A methionine near the end of a helix stands out on the binding site of RsbS, a bacterial negative regulator of sigma-B. The starting nanobody surrounds it with side chains from both its loops and its framework.

Target sequence: MEGVLHAGGTPIVTITGCVIVAIRDDLDDQSVMHLQDELVEEVARRGARGVIIDISALEIVDTFAGRMIGSMAQMARMMNARTILVGMRPAVAMTLVELGMTLVGVETALNADKAMNLIVNDLPPVALAQ

Starting nanobody: QVQLVESGGGSVQAGGSLRLSCAASGYTSGIRIIAWFRQAPGKGDERVAVILISSGDTNYADSVKGRFTISQDNAKNTVYLQMNSLKPEDTALYYCASLFQDPDDFFNMNWGQGTQVTVSS

Co-folded model of the target and the binder:
Amino acid sequence: MEGVLHAGGTPIVTITGCVIVAIRDDLDDQSVMHLQDELVEEVARRGARGVIIDISALEIVDTFAGRMIGSMAQMARMMNARTILVGMRPAVAMTLVELGMTLVGVETALNADKAMNLIVNDLPPVALAQ
Amino acid sequence: QVQLVESGGGSVQAGGSLRLSCAASGYTSGIRIIAWFRQAPGKGDERVAVILISSGDTNYADSVKGRFTISQDNAKNTVYLQMNSLKPEDTALYYCASLFQDPDDFFNMNWGQGTQVTVSS
Repeated sequence: MEGVLHAGGTPIVTITGCVIVAIRDDLDDQSVMHLQDELVEEVARRGARGVIIDISALEIVDTFAGRMIGSMAQMARMMNARTILVGMRPAVAMTLVELGMTLVGVETALNADKAMNLIVNDLPPVALAQ
Repeated sequence: QVQLVESGGGSVQAGGSLRLSCAASGYTSGIRIIAWFRQAPGKGDERVAVILISSGDTNYADSVKGRFTISQDNAKNTVYLQMNSLKPEDTALYYCASLFQDPDDFFNMNWGQGTQVTVSS
């Protein structure tokens, strides 16, 4: 089942059992709360097997962004769905690794197509370079 | 603040039944989701069952579908896990978790301490 839903101006796209959300760098607290509410309902409604979070718009991952991603991952884990980050800029990826900042239960993939392939085909996580 | 307390664990022979309880206290109005997890010796956590508090929608792990049922009693702020046709591989520490939302904040998880279930052949 496929579709597009807007949660406070943030599109939530559902394709083939995957729910895809692109995180904007201008989201405020109220917009994030609306996004979280709509995401829970969409994952439940679709029986989603994975949540794909596109962070290509983020130049940095600060504490707010990290907590937001972690919040979505906790929800996905409760719903037995995988969480996969895509679109990490090289600087962001290095920051997460170098700071030892691990988001529990969060996987990574190069792009949404790769992430969907992992979810749809029930493939194991891709190991990060050490 | 939300506190979760599990009860109802114990030992049972294969084919038997148990009912686990997850009693929530504190700021229970913020709870969005309650789920049961289990951790068998030497294995990672497995999400067994989940209930969305507002809609009552449920979902189950494939390993327990048709045998386990999650339900809620809103008057007691308690969620139950009815476990039927138990197998030795169901032996695990069972614990509940809540996904709750403080006003104007992100989702957070809170965990119970767990209750042991042992199924003997």

Residues are numbered sequentially along each chain, not by an antibody scheme. All structures and changes in binding described here come from computation, not measurement.

That methionine, the target's Met78, forms a nonpolar patch with Met75 and Met79. Elsewhere, the binder's Phe106 and Phe107 in CDR3 lie against the target's helices, while its Arg32, Asp45 and Asp105 form salt bridges with the target's Asp37, Arg77 and Arg67, respectively. Each round starts from the current lead, the best design so far.

## Round 1: position 58

Swapping Thr58 to Ile in CDR2 is computed to be neutral. Neither side chain keeps a lasting contact with the target, so the added nonpolar surface apparently has nothing to cover. The starting design remains the current lead.

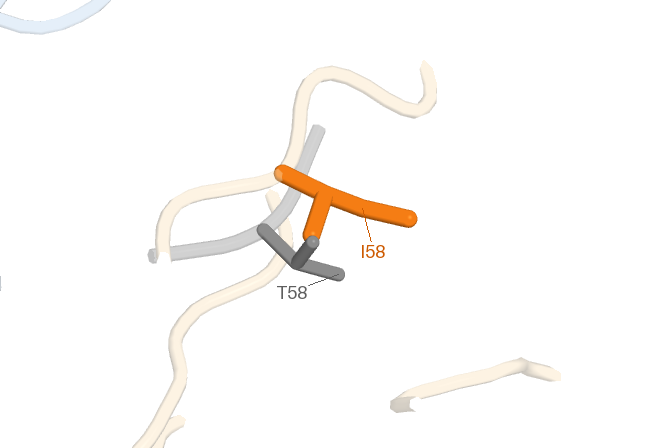
Thr58 to Ile, with the old side chain gray and the new one orange; target residues, blue in other close-ups, are too distant to be drawn. Here and below, any dashes link polar atoms that lie close in one sampled model; only those that persist from model to model count as bonds in the text.

## Round 2: positions 54 and 57

Together, Ser54 to Arg and Asp57 to Ile in CDR2 are computed to be favorable. Ser54 grazes the target's Glu41, and Arg54 instead grazes Asp37. Asp57 has no stable partner, whereas Ile57 rests on the target's Ala44. The binder's Ile33 and Leu52 also reach the target's Val40, and its Val50 reaches Met79.

Broader nonpolar packing and a more positive loop beside an acidic helix could both help, though neither swap is isolated. Both are carried forward.

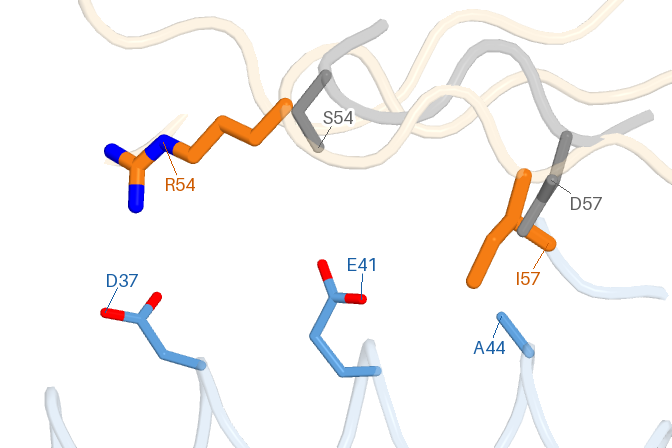
Ser54 to Arg and Asp57 to Ile, with the target's Asp37, Glu41 and Ala44.

## Round 3: positions 32 and 109

Arg32 to Ile in CDR1, with Met109 to Thr in CDR3, leaves predicted binding about unchanged. Ile32 gives up salt bridges to the target's Asp37 and Glu41 and only brushes Val40. Thr109 keeps methionine's contacts with the target's Gln74 and Met78, but the binder's Ala35 and Leu99 lose Met78. The contacts do not explain why these losses cost so little. Neither swap is kept.

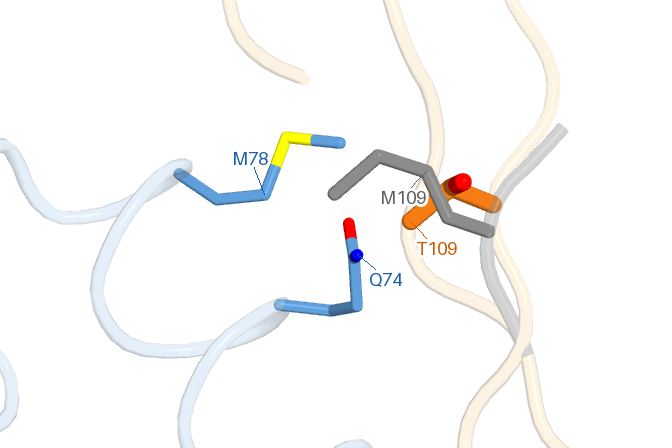
Met109 to Thr beside the target's Gln74 and Met78.

## Round 4: positions 101 and 105

In CDR3, Gln101 to Val plus Asp105 to Gln is computed to be favorable. Val101 touches the target's Met33 more lightly than glutamine does. Gln105 trades aspartate's salt bridge with the target's Arg67 for packing against Asp29 and Met33 and a backbone hydrogen bond to Gln36.

The binder's Asp102 and Asp104 now pair with Arg67, so the loop seems to gain contacts while keeping that charge satisfied. Both swaps join the current lead.

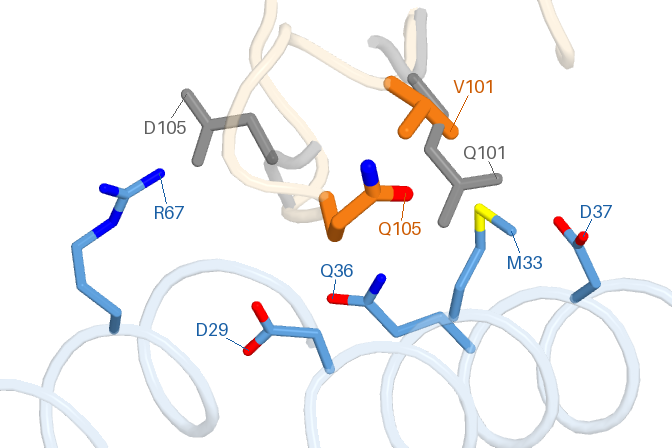
Gln101 to Val and Asp105 to Gln, with the target's Asp29, Met33, Gln36, Asp37 and Arg67.

## Round 5: position 33

Changing Ile33 to Ala in CDR1 is computed to be favorable. Isoleucine lies against the target's Val40, Met78 and Met79, while alanine only skims the methionines. The binder's Val50 gains contact with Met78 and its Ile57 with the target's Arg45, although its Ala97 eases away from Met78. Removing a branched side chain may let neighboring residues settle more comfortably. Ala33 is carried forward.

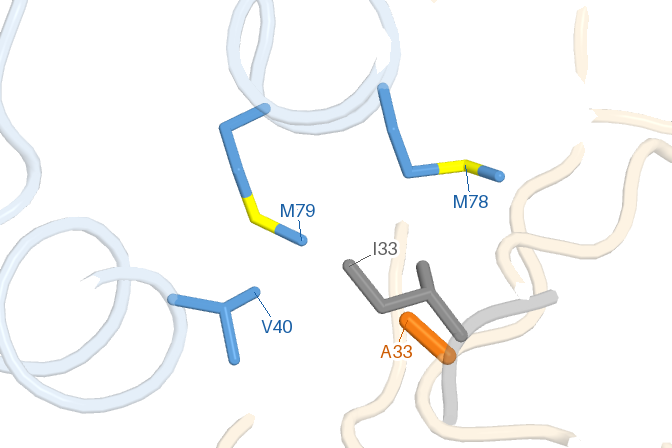
Ile33 to Ala near the target's Val40, Met78 and Met79.

## Round 6: position 50

The computed effect of Val50 to Thr in CDR2 is neutral. Valine touches the target's Met78 and Met79. Threonine, similar in shape, keeps Met79 and hydrogen-bonds to the backbone of Met78. Meanwhile, the binder's Phe37 moves from Met78 to the target's Arg77, and its Leu52 loses Met79. The polar gain plausibly just offsets the lost packing, and Val50 stays.

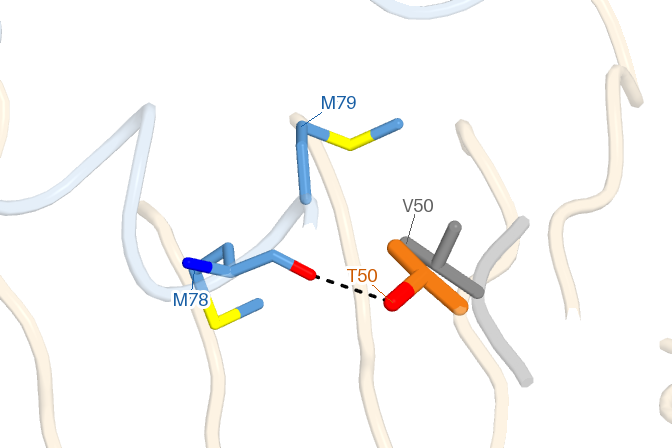
Val50 to Thr beside the target's Met78 and Met79.

## Round 7: position 107

Phe107 to Leu in CDR3 is computed to make little difference. Leucine loses the target's Val40 but still lies against Gln36, Ser71 and Met75, keeps the backbone hydrogen bond to Ser71 and adds one to Gln36. An aromatic ring therefore seems dispensable if another sizable nonpolar group takes its place. The current lead retains Phe107.

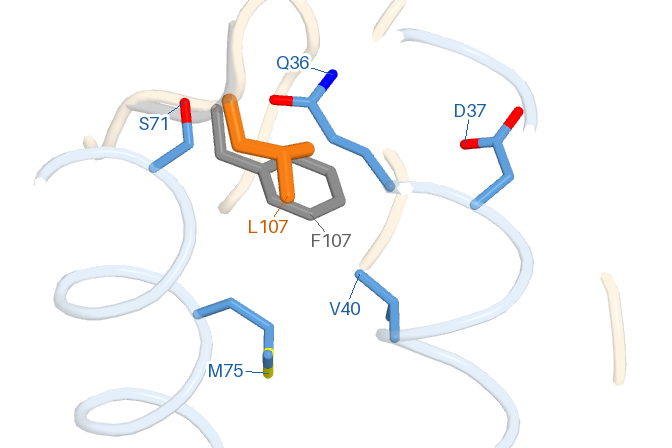
Phe107 to Leu among the target's Gln36, Asp37, Val40, Ser71 and Met75.

## Round 8: positions 57 and 106

Combining Ile57 to Asp with Phe106 to Tyr is computed to be unfavorable. Asp57 abandons isoleucine's packing against the target's Ala44 and Arg45 and puts a negative charge near Glu41. Tyr106 holds the target's Arg67, Met68 and Ser71 but loses Val32 and Phe64. Charge repulsion, a hydroxyl in nonpolar surroundings, or both could be responsible. The pair is dropped.

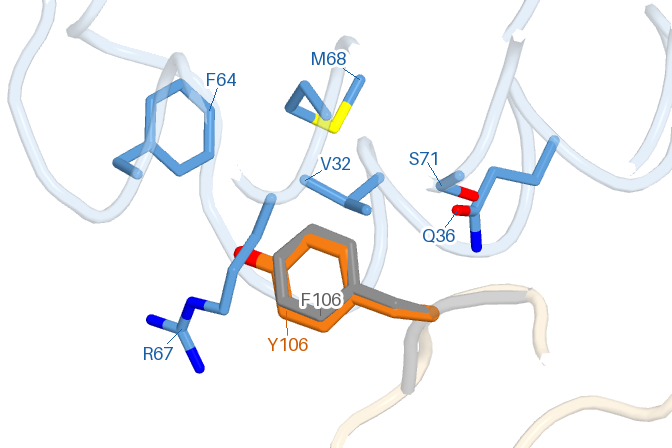
Phe106 to Tyr, with the target's Val32, Gln36, Phe64, Arg67, Met68 and Ser71.

## Round 9: position 97

At the base of CDR3, Ala97 to Ser is computed to be neutral. Both small residues only graze the target's Met78, which may explain why the hydroxyl is tolerated. The binder's Phe37 loses that methionine at no evident cost. The current lead stands.

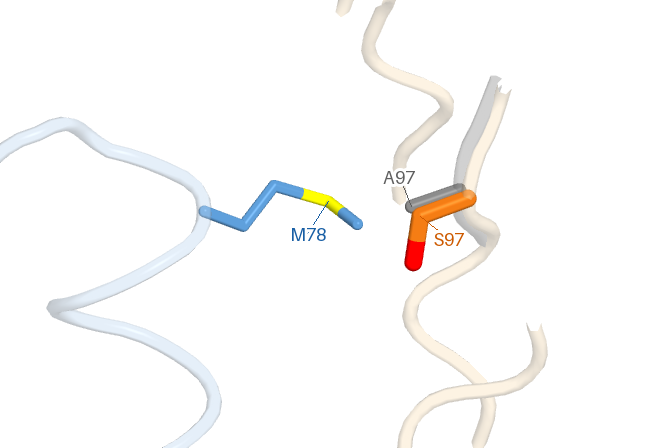
Ala97 to Ser near the target's Met78.

## Round 10: positions 32 and 107

Arg32 to Asn together with Phe107 to Asp is computed to be strongly unfavorable. Asn32 replaces the salt bridge to the target's Asp37 with a hydrogen bond. Asp107 loses the ring's contacts with the target's Gln36, Val40, Ser71 and Met75, and merely brushes Gln74.

The effects spread through CDR3. The binder's Pro103 gains packing, but its Asp102 loses the target's Arg67 and its Asp104 approaches the target's like-charged Asp29. Since round 3 tolerates losing Arg32, a carboxylate at a largely nonpolar site is the likelier cause, though it is not tested alone. Neither swap is kept.

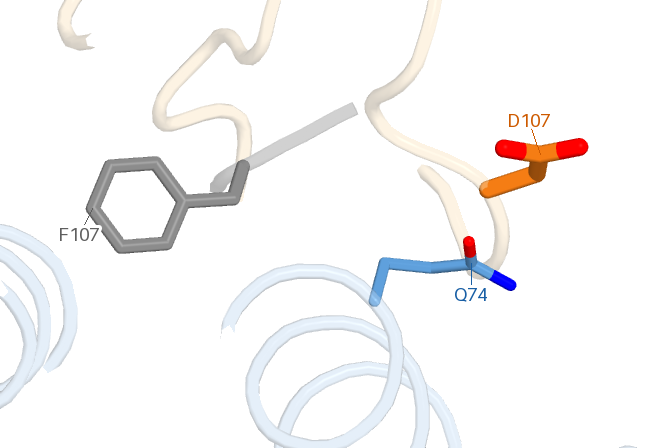
Phe107 to Asp near the target's Gln74, with the old binder laid onto the new pose.

## Round 11: positions 59 and 107

With Asn59 to Leu in CDR2 and Phe107 to Tyr, predicted binding stays about level. Leu59 rests against the target's Ala44 instead of hydrogen-bonding to its backbone. Tyr107 preserves packing against the target's Gln36, Val40 and Met75 and adds hydrogen bonds to Gln36 and Asp37. Such bonds may only repay the cost of taking polar groups out of water. The current lead is unchanged.

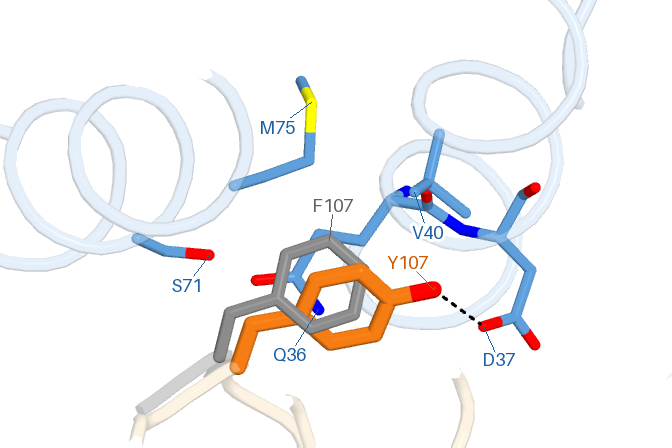
Phe107 to Tyr among the target's Gln36, Asp37, Val40, Ser71 and Met75.

## Round 12: positions 52 and 57

The CDR2 swaps Leu52 to Phe and Ile57 to Phe are computed to be strongly unfavorable. Phe52 keeps the target's Val40, Ala44 and Met79 but loses Glu41, while Phe57 keeps Ala44 but loses Arg45. The binder's Arg54 also loses a salt bridge to the target's Asp37, and its Ser55 a hydrogen bond to Glu41. One or both rings may prop the loop away from the helix. Both are discarded.

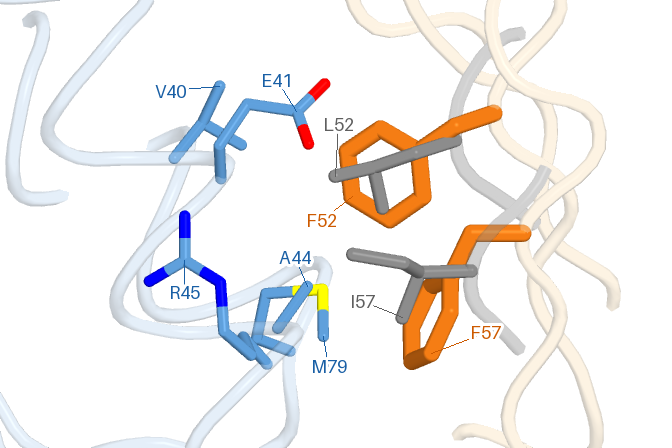
Leu52 to Phe and Ile57 to Phe, with the target's Val40, Glu41, Ala44, Arg45 and Met79.

## Round 13: position 52

On its own, Leu52 to Tyr is computed to be highly unfavorable. Tyrosine still meets the target's Val40, Ala44 and Met79, losing only Glu41, which hardly accounts for so large a penalty. A rigid ring probably fits this space less well than leucine, a reading consistent with round 12. Leu52 stays.

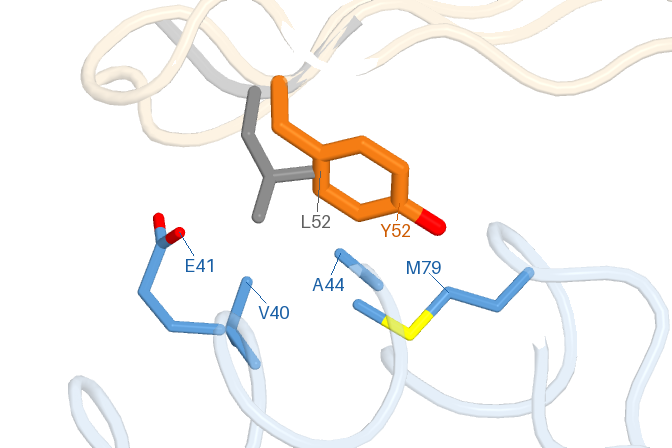
Leu52 to Tyr beside the target's Val40, Glu41, Ala44 and Met79.

## Round 14: positions 32 and 52

Pairing Arg32 to Ile with Leu52 to Asp is computed to be strongly unfavorable. Ile32 exchanges the salt bridge with the target's Asp37 for contact with Val40. Asp52 holds none of leucine's contacts, and the binder's Ser55 and Ile57 lose the target's Glu41 and Arg45, respectively.

Ile32 is tolerated in round 3, so suspicion falls on Asp52, a short acid facing nonpolar residues and a glutamate. The current lead stands.

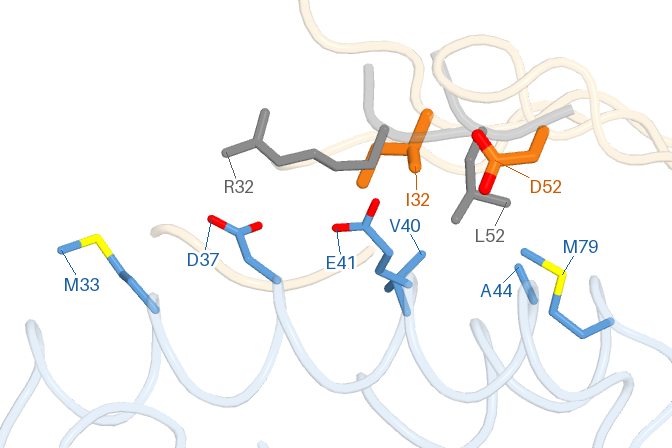
Arg32 to Ile and Leu52 to Asp, with the target's Met33, Asp37, Val40, Glu41, Ala44 and Met79.

## Round 15: positions 52 and 107

For Leu52 to Phe with Phe107 to Glu, the computed result is highly unfavorable. Glu107 finds no lasting partner, and Phe52 leaves the target's Glu41 and Ala44 for Met75 while keeping Val40 and Met79. The whole binder shifts, and its Asp45 loses the salt bridge to the target's Arg77. Each swap resembles an earlier unfavorable change, so both may contribute. Neither is kept.

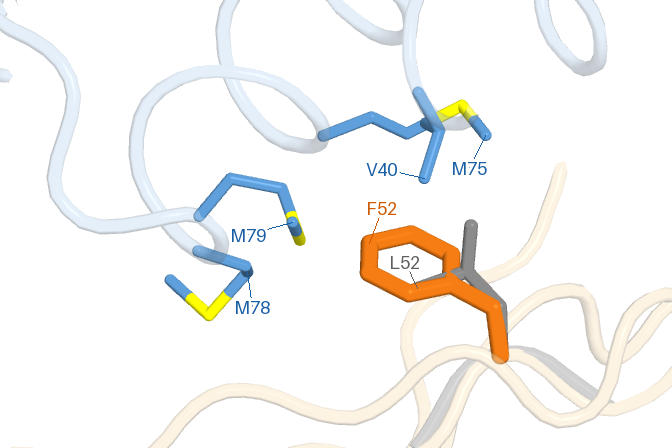
Leu52 to Phe near the target's Val40, Met75, Met78 and Met79, with the old binder laid onto the new pose.

## The resulting design

The best design is the lead from round 5, carrying Ile33 to Ala, Ser54 to Arg, Asp57 to Ile, Gln101 to Val and Asp105 to Gln. It is predicted to bind far better than the start, and its interface is modelled with confidence.

Final nanobody: QVQLVESGGGSVQAGGSLRLSCAASGYTSGIRAIAWFRQAPGKGDERVAVILIRSGITNYADSVKGRFTISQDNAKNTVYLQMNSLKPEDTALYYCASLFVDPDQFFNMNWGQGTQVTVSS

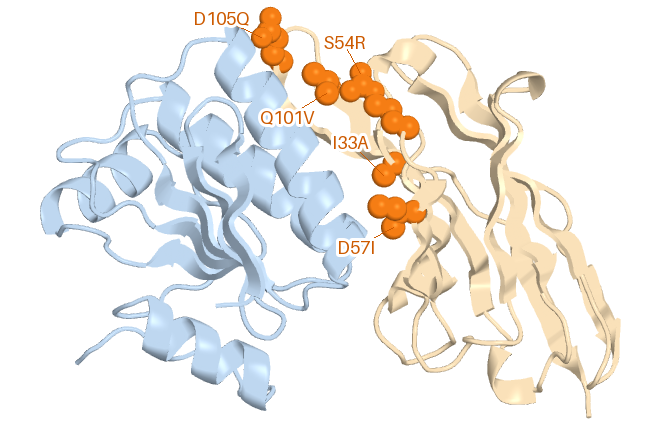
The final complex, with the target pale blue, the binder pale orange and the side chains that differ from the start as orange spheres.

## What RsbS wants from a binder

The predictions favor closely fitted nonpolar side chains over the target's Val40, Ala44, Met75, Met78 and Met79. On the binder, that means leucine at 52, isoleucine at 57, a small residue at 33, and phenylalanine, leucine or tyrosine at 107. Phe106 extends the packing to the target's Val32 and Phe64.

Around this core, the favored design matches charges: its Arg32 and Arg54 face the target's Asp37, its Asp102 and Asp104 face Arg67, and its Asp45 faces Arg77. Of these, Arg32 appears replaceable. The binder's Gln105, introduced with Val101, adds contact with the target's Asp29 and Met33.

The predictions argue against aromatic rings at binder position 52 and acids at 52, 57 or 107, although only Tyr52 is tested alone. Extra hydroxyls at 50, 97 or 107 bring no computed gain, even where they form new hydrogen bonds.